# Mutating a minibinder against ribosome-binding factor A

The target is ribosome-binding factor A from *Buchnera aphidicola*.

Target sequence: MKFLKKSNNKSFHRSIRISEELKKEISYILKNKLRDPRIHSFITVSEVKVSKDLSYAKIFINDMEDIKFLKKNILKNNVKNIISILQNASGYIRRILCKKIILRKIPILFFYSDNSLIKGIKISNLIKNI

Starting binder: SYSEKEIKEKAREMAKLLGEIFHLYVELVGKEEKKAIEEFKEIIKSFARRNLSNYGISKKETDDMLKEYL

This is the structural model for those sequences.
Amino acid sequence: MKFLKKSNNKSFHRSIRISEELKKEISYILKNKLRDPRIHSFITVSEVKVSKDLSYAKIFINDMEDIKFLKKNILKNNVKNIISILQNASGYIRRILCKKIILRKIPILFFYSDNSLIKGIKISNLIKNI
Amino acid sequence: SYSEKEIKEKAREMAKLLGEIFHLYVELVGKEEKKAIEEFKEIIKSFARRNLSNYGISKKETDDMLKEYL
């Protein structure tokens, strides 16, 4: 069965399917398996981008506390996130994924904040006007 | 782990927070900036849909939650 872009490289379609699978499984792990006491908030996965050769994946994270700080920090220019905690746990997360996903090799995981709200506010322009 | 009820509660909390950010944005840019306001509303919808999609919350349900606050 093929996707809408039938002329596309098979490697490209496979990376999209793997990205969707990783998003689902990493969301589950963050919800149910990660028990770091420094994580007090609801964390969601907004997007997963897997490299074409499947060697690494970029995991974009939203923390609900960051939404709260963004509201306050439009006025104060501060942003907080938990990316370092997740990056330090990336080996543990990969080991769980190896048990759940049937792949030759699970990508190396890199975690990033989802900055789409900040970009949408065009925060550099708003900061300059304040 | 979060139950289905807890997920729905967190989703509604997210929708409320996004609504607060939306209204702050409108205050900062001014109500006359209709194009910018509509573009930001779509960014909020996209953000919420992406972050809730794997928790059993459909695109329509996400949009309905946001409608209360946008």
């Amino acid at each position: 069965m093929k996707f809408l872009k039938k002329s596309n490289n098979k490697s490209f379609h496979r990376s999209i399917r793997i990205s969707e699978e990783l998003k689902k499984e990493i969301s589950y792990i963050l919800k149910n398996k990660l028990r770091d006491p420094r994580i007090h908030s609801f964390i969601t996965v907004s997007e997963v981008k897997v490299s074409k050769d499947l060697s690494y994946a970029k995991i974009f994270i939203n923390d609900m506390e960051d939404i709260k700080f963004l509201k306050k920090n439009i006025l104060k220019n501060n942003v907080k996130n938990i990316i370092s905690i997740l990056q330090n746990a990336s080996g543990y997360i990969r080991r769980i994924l190896c048990k759940k996903i049937i792949l030759r090799k699970i990508p190396i995981l890199f975690f990033y904040s989802d900055n789409s709200l900040i970009k949408g506010i065009k925060i550099s322009n708003l900061i300059k006007n304040i | 782990s979060y139950s289905e009820k807890e997920i729905k509660e967190k989703a509604r909390e997210m929708a409320k927070l996004l609504g607060e950010i939306f209204h702050l944005y409108v205050e900062l840019v001014g109500k006359e900036e209709k194009k910018a306001i509509e573009e930001f509303k779509e960014i909020i919808k996209s953000f919420a849909r992406r972050n809730l999609s794997n928790y059993g919350i459909s695109k329509k349900e996400t949009d309905d939650m946001l409608k209360e606050y946008l």

All structures and changes in binding are computed predictions, with no measurement to confirm them.

## 1. E4D/V29Y/I43Q/Y55N

The starting binder has no reliable placement on the target. What do these four mutations do?

Result: Computed binding goes up sharply, and this becomes the working design. Binder Asn55 hydrogen-bonds to target Lys31, Tyr29 rests against target Asn125, Gln43 grazes target Ser116, Leu117 and Gly120, and Asp4 has no steady partner. The hydrogen bond may help, but no single mutation can be credited.

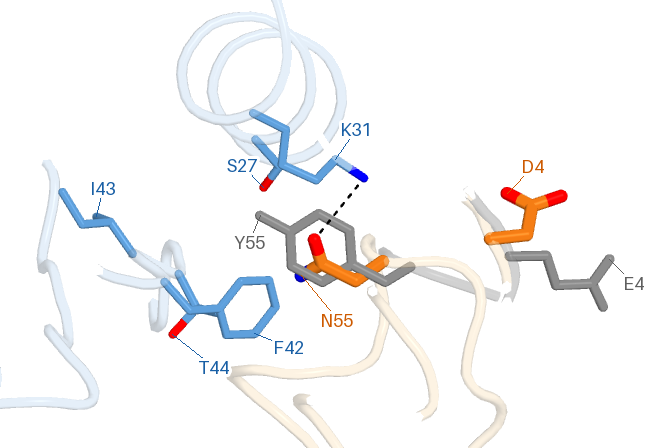
Y55N and E4D near target Ser27, Lys31 and Phe42, with old side chains gray, new ones orange and target residues blue. Dashes in these pictures mark polar contacts in a single prediction; only those that persist from model to model count as bonds in the text.

## 2. Y2H/F47S

Binder Tyr2 touches target Phe42, while Phe47 in helix 2 lies against target Asn62, Ile67, Asp114 and Leu117. How do smaller, more polar residues fare?

Result: The modelled interface deteriorates severely, leaving no dependable pose. Serine probably cannot fill the space of the phenyl ring, although Y2H may also contribute.

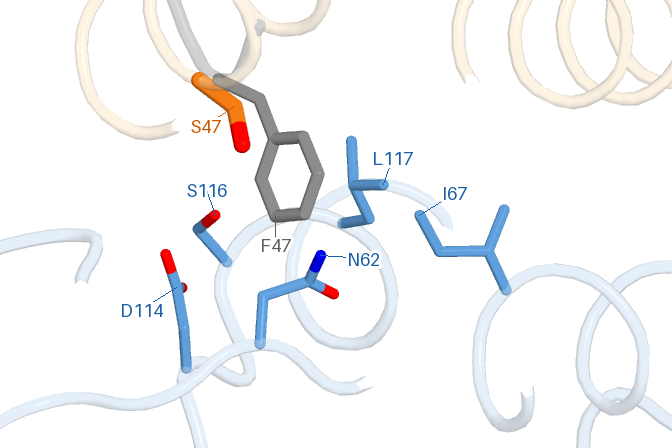
F47S overlaid on the earlier pose, near target Asn62, Ile67 and Leu117.

## 3. K10I/M14W

In binder helix 1, Lys10 and Met14 both contact target Phe42 and Met64. What happens with isoleucine and tryptophan?

Result: By the model, this mutant is far less likely to bind, and its placement is uncertain. Rigid tryptophan may crowd a patch that flexible methionine fits.

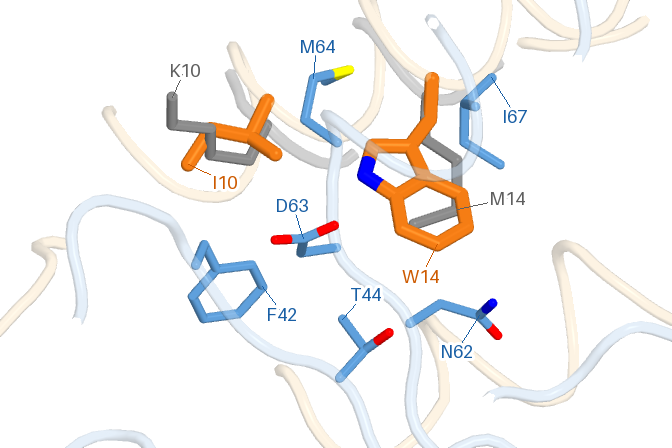
M14W and K10I near target Phe42 and Met64.

## 4. L52W/N55R

Binder Leu52 brushes target Phe42, and loop residue Asn55 hydrogen-bonds to target Lys31. What follows from enlarging both?

Result: Computed binding drops steeply, with no clear pose. Arginine could repel target Lys31, and tryptophan may lack room.

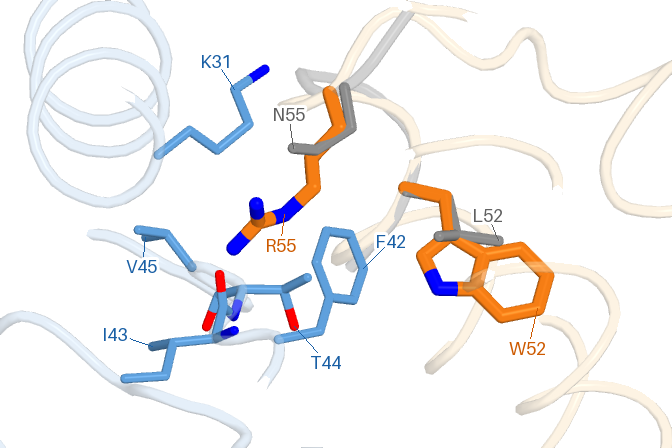
N55R and L52W overlaid on the earlier pose, near target Lys31 and Phe42.

## 5. K10L/I21W

Binder Lys10 meets target Phe42 and Met64, while Ile21 lightly touches target Ile67, Leu70, Lys71 and Ile121. How do leucine and tryptophan compare?

Result: The modelled interface deteriorates greatly, and the binder cannot be placed reliably. Light contact need not mean spare room, so tryptophan may be too large.

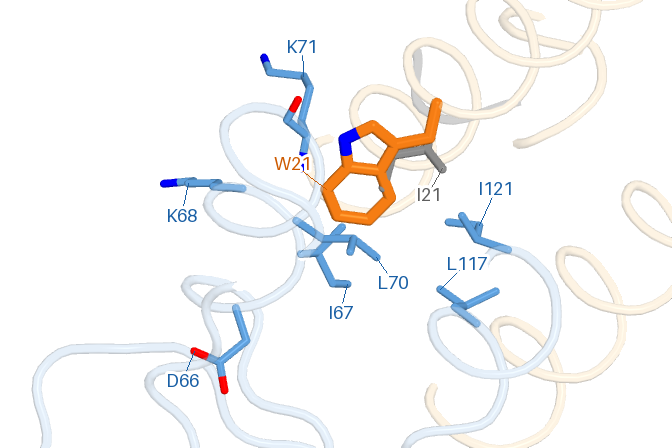
I21W overlaid on the earlier pose, near target Ile67, Lys71 and Ile121.

## 6. I7Y/Y29M

At opposite ends of binder helix 1, Ile7 contacts target Lys31 and Tyr29 contacts target Asn125. What comes of adding one ring and removing another?

Result: Computed binding goes up, making this the working design. Binder Tyr7 reaches both target Lys31 and Phe42, while Met29 has no steady contact. Target Lys31 also gains a salt bridge to binder Asp4 and a hydrogen bond to the binder's Tyr2 backbone. These gains plausibly outweigh losses elsewhere, including binder Ser53's bond to target Lys23.

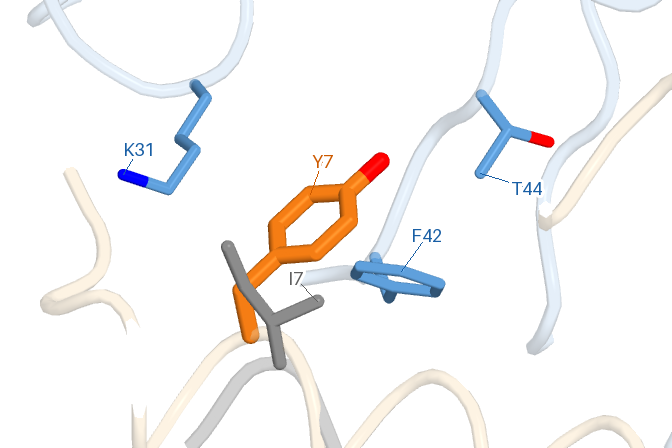
I7Y near target Lys31, Phe42 and Thr44.

## 7. Y7I/M29V/E32K/N55Y

Binder Tyr7 touches target Lys31 and Phe42, and Asn55 bonds to the target's Ser27 backbone. Binder Met29 and Glu32 lack steady partners. What if all four change?

Result: Binding becomes much less likely, by the model, and no clear pose emerges. Undoing the ring at position 7 and the small amide at 55 probably loosens the grip around target Lys31.

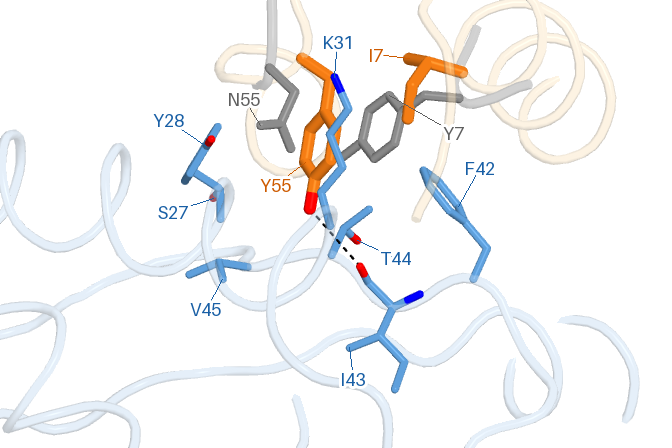
N55Y and Y7I near target Ser27, Lys31 and Phe42.

## 8. M29Y/T62I

Neither binder Met29 nor Thr62, in helix 3, steadily touches the target. What do tyrosine and isoleucine do there?

Result: The modelled interface improves greatly, and this becomes the working design. Binder Tyr29 lies against target Ser124 and hydrogen-bonds to its backbone, a pairing suited to a ring bearing a hydroxyl. Binder Leu17 and Leu24 also gain contact with target Lys71. Binder Ile62 has no steady partner, so contacts do not explain any contribution it makes.

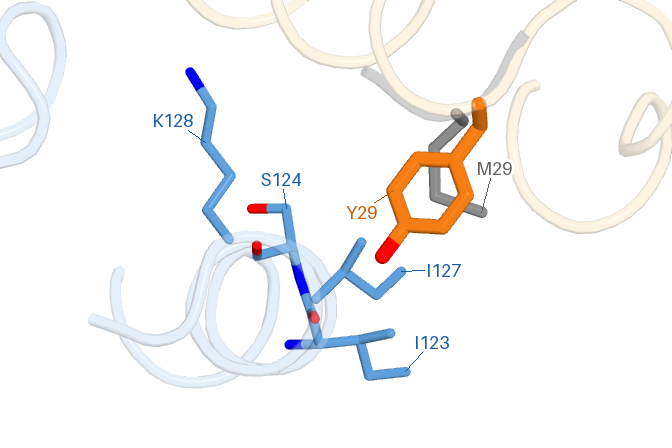
M29Y near target Ser124 and Lys128.

## 9. S1Q/S3Y/K10W/N55Y

Binder Ser1 and Ser3 skim target Lys31, Lys10 touches target Phe42, and Asn55 bonds to the backbone of target Ser27 and Tyr28. How do larger residues fare?

Result: Computed binding goes far down. Binder Trp10 touches target Phe42 and Thr44, and Tyr55 touches target Ser27 and Lys31. However, binder positions 55 and 2 lose their hydrogen bonds, which the added bulk apparently cannot replace.

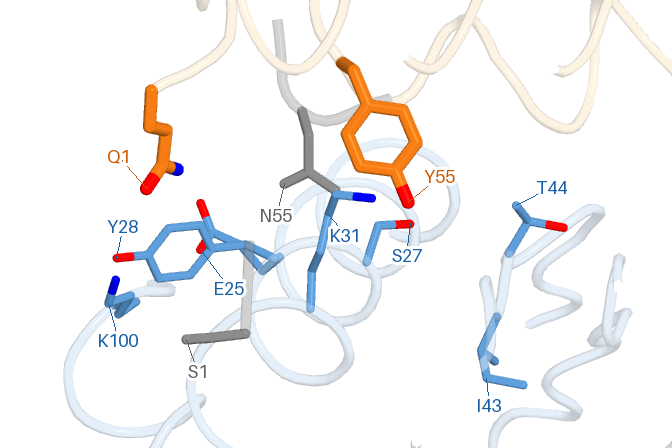
N55Y and S1Q near target Ser27, Tyr28 and Lys31.

## 10. Y2S/E20D/I44K/L52V

Binder Tyr2 engages target Lys31 and Phe42, and Glu20 forms a salt bridge with target Lys71. Binder Ile44 and Leu52 make only glancing contacts. What does replacing them do?

Result: The model rates this mutant much less likely to bind and finds no trustworthy placement. Losing the ring and shortening the acid's reach are both plausible causes.

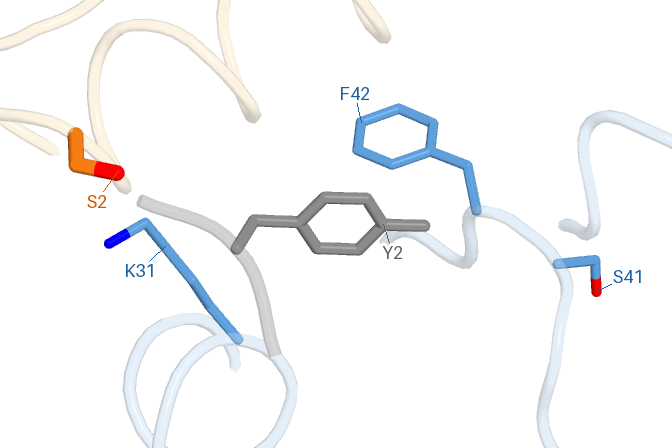
Y2S overlaid on the earlier pose, near target Lys31 and Phe42.

## 11. S3Q/L17F

Binder Ser3 grazes target Lys31, while Leu17 sits against target Ile67, Lys68 and Lys71. How do glutamine and phenylalanine compare?

Result: The modelled interface deteriorates sharply. Binder Gln3 makes only light contacts, Phe17 meets target Met64 and Lys68, and Tyr2 loses its hold on target Lys31 and Phe42. The ring may shift helix 1, with a cost well away from the mutation.

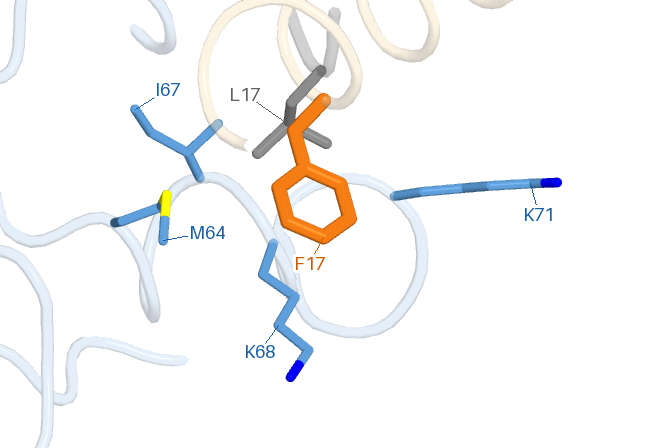
L17F near target Met64, Ile67, Lys68 and Lys71.

## 12. D4W/K10I

Binder Asp4 pairs with target Lys31, and Lys10 leans on target Phe42. What if both become hydrophobic?

Result: Computed binding falls a long way. Binder Ile10 keeps the contact, but Trp4 has no steady partner, and the Tyr2 backbone loses its bonds to target Lys31. The lost salt bridge may have steadied the binder's N-terminus.

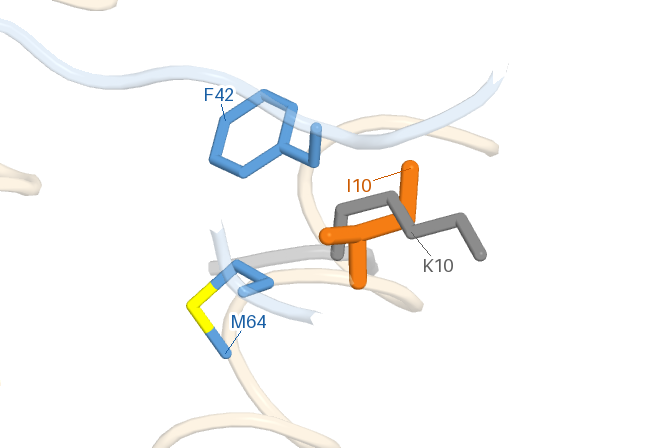
K10I near target Phe42 and Met64.

## 13. F47Y/R50M

Binder Phe47 contacts target Asn62, Ile67 and Leu117. Binder Arg50 forms a salt bridge with target Asp114 and a hydrogen bond with target Ser116. What do tyrosine and methionine change?

Result: The mutant is far less likely to bind, by the model, and lacks a dependable pose. The added hydroxyl may fit poorly in a largely nonpolar site, though losing arginine could matter too.

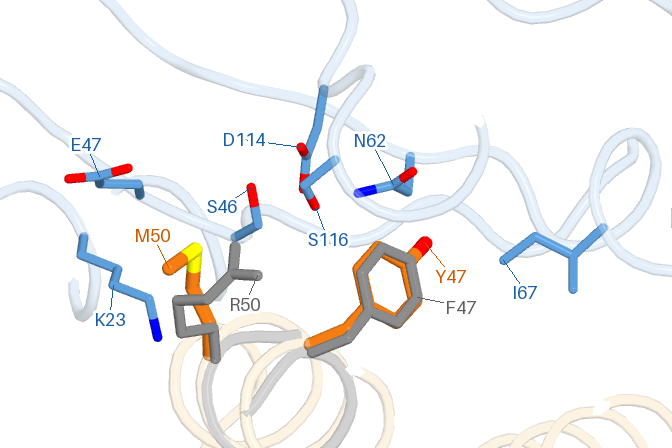
F47Y and R50M overlaid on the earlier pose, near target Asn62, Ile67 and Asp114.

## 14. Y2E/D4E/L17H/N55E

Binder Tyr2, Asp4 and Asn55 surround target Lys31, and Leu17 touches target Ile67, Lys68 and Lys71. What happens with three glutamates and a histidine?

Result: Computed binding goes down steeply. Binder Glu55 forms a salt bridge with target Lys31, but Glu2 and Glu4 have no steady contacts, and His17 keeps only target Lys68. Complementary charge seems insufficient without the matching shape.

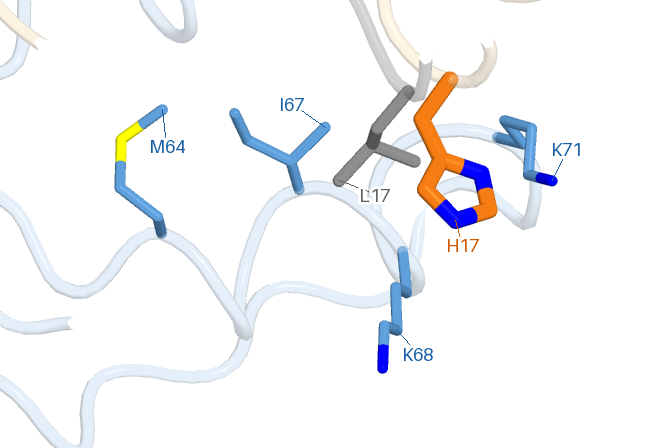
L17H near target Ile67, Lys68 and Lys71.

## 15. E13L/M14A

Binder Glu13 touches target Met64 and pairs with target Lys68, while Met14 spans target Phe42 and Met64. How do leucine and alanine fare?

Result: The modelled interface deteriorates heavily. Binder Leu13 has no steady partner, and Ala14 reaches only target Met64. Losing both a salt bridge and nonpolar reach probably loosens helix 1.

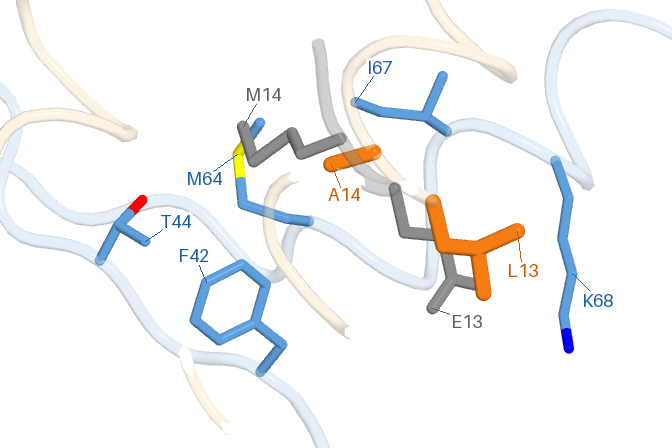
M14A and E13L near target Phe42, Met64 and Lys68.

## 16. M14F/L28F/N51M/N54S

Binder Asn51 hydrogen-bonds to target Thr44 and Asn62, and Asn54 to target Lys23, Ser27 and the Val45 backbone. Binder Met14 contacts target Phe42 and Met64, and Leu28 skims target Lys128. What if all four change?

Result: Computed binding plunges, and no reliable pose remains. Methionine lacks asparagine's amide and serine is shorter, so the polar network may break, although the new rings could also interfere.

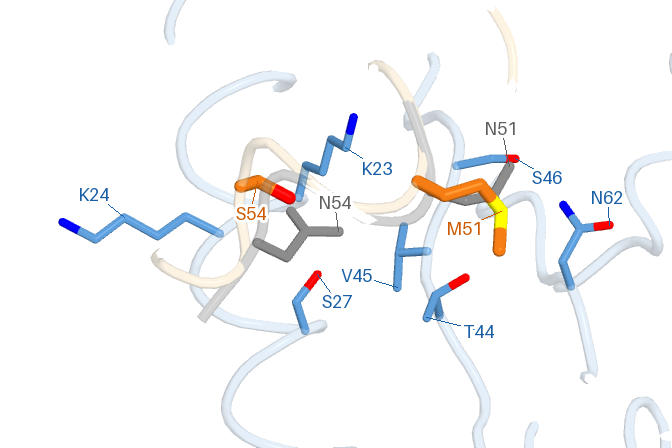
N51M and N54S near target Lys23, Ser27, Thr44 and Asn62.

## 17. E20Q/N55L

Binder Glu20 pairs with target Lys71, and Asn55 bonds to the backbone of target Ser27 and Tyr28. What do uncharged residues of similar size do?

Result: By the model, this mutant is less likely to bind. Binder Gln20 trades the salt bridge for a hydrogen bond, while Leu55 touches target Ser27, Tyr28 and Lys31 without hydrogen bonding. Similar shapes appear to preserve the fit while giving up useful polar interactions.

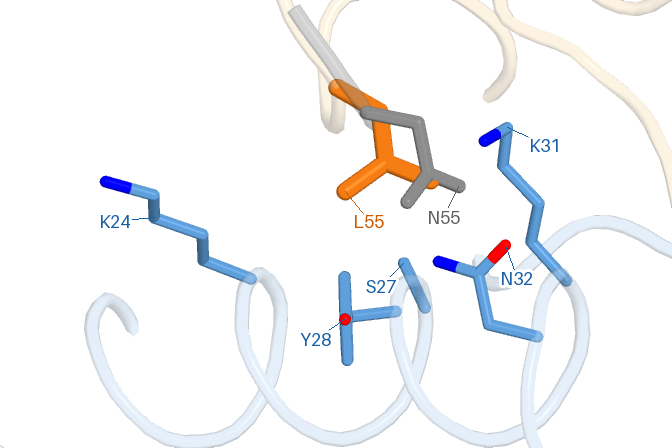
N55L near target Ser27, Tyr28 and Lys31.

## 18. Y7H/K10I/I21E/N54D

Binder Tyr7 and Lys10 touch target Phe42, Ile21 meets target Lys71 and Ile121, and Asn54 bonds to target Lys23, Ser27 and Val45. How does this set, including two new acids, fare?

Result: The modelled interface deteriorates drastically, with no clear placement. Burying a charge beside target Ile121 may be costly, and aspartate lacks asparagine's side-chain hydrogen-bond donor, but neither effect is isolated.

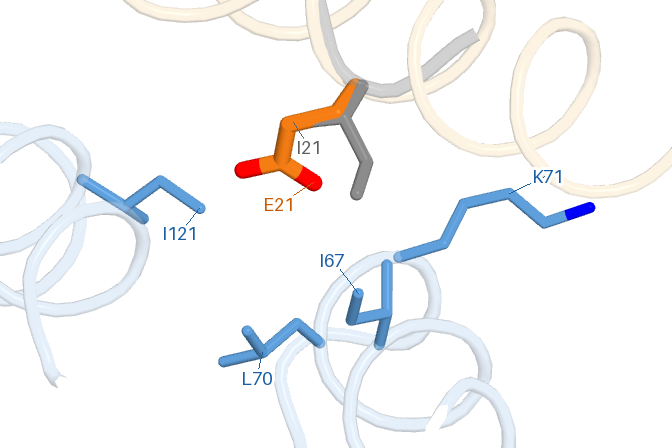
I21E overlaid on the earlier pose, near target Lys71 and Ile121.

## 19. Q43H/R50N

Binder Gln43 brushes target Gly120, while Arg50 engages target Lys23, Ser46, Asp114 and Ser116. What do histidine and asparagine change?

Result: Computed binding stays about level, and the working design is kept. Binder Asn50 loses the bonds to target Asp114 and Ser116, while His43 bonds to the target's Ser116 backbone and rests against target Leu117 and Gly120. Gain and loss may cancel, or both may be minor.

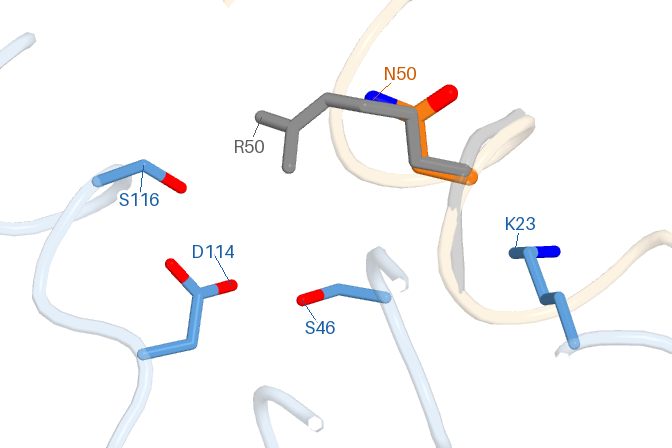
R50N near target Lys23, Ser46, Asp114 and Ser116.

## What this target wants from a binder

The best design by the model is mutant 8, which carries E4D/I7Y/V29Y/I43Q/Y55N/T62I and has far higher computed binding than the start.

Final binder: SYSDKEYKEKAREMAKLLGEIFHLYVELYGKEEKKAIEEFKEQIKSFARRNLSNNGISKKEIDDMLKEYL

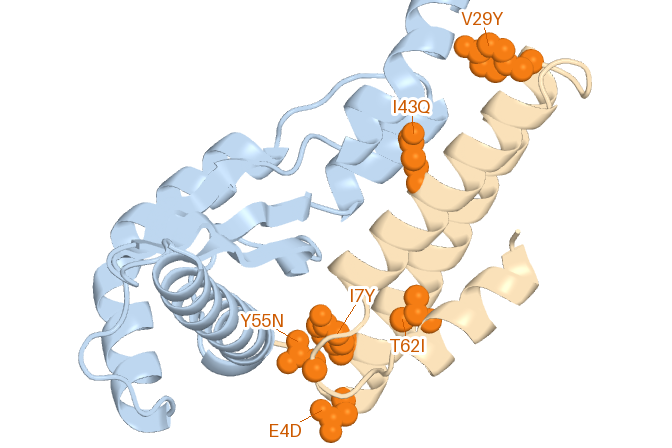
The final complex, with the target pale blue, the binder pale orange and side chains that differ from the start as orange spheres.

Because mutations always come in groups here, preferences at single positions are inferences. Around target Lys31 and Phe42, the predictions favor binder tyrosines at 2 and 7 and aspartate at 4. Further along helix 1, they favor medium-sized nonpolar residues (Met14, Leu17 and Ile21), glutamates at 13 and 20 to pair with target Lys68 and Lys71, and Tyr29 to reach target Ser124.

In binder helix 2 and the following loop, they favor Phe47 against target Ile67 and Leu117, with asparagines at 51, 54 and 55 supplying hydrogen bonds. Binder Arg50 appears replaceable, at least by asparagine alongside His43.

The predictions argue against bulky rings at binder positions 14, 17 and 21, against removing the rings at 2, 7 and 47, and against trading the asparagines' hydrogen bonds for bulk or charge.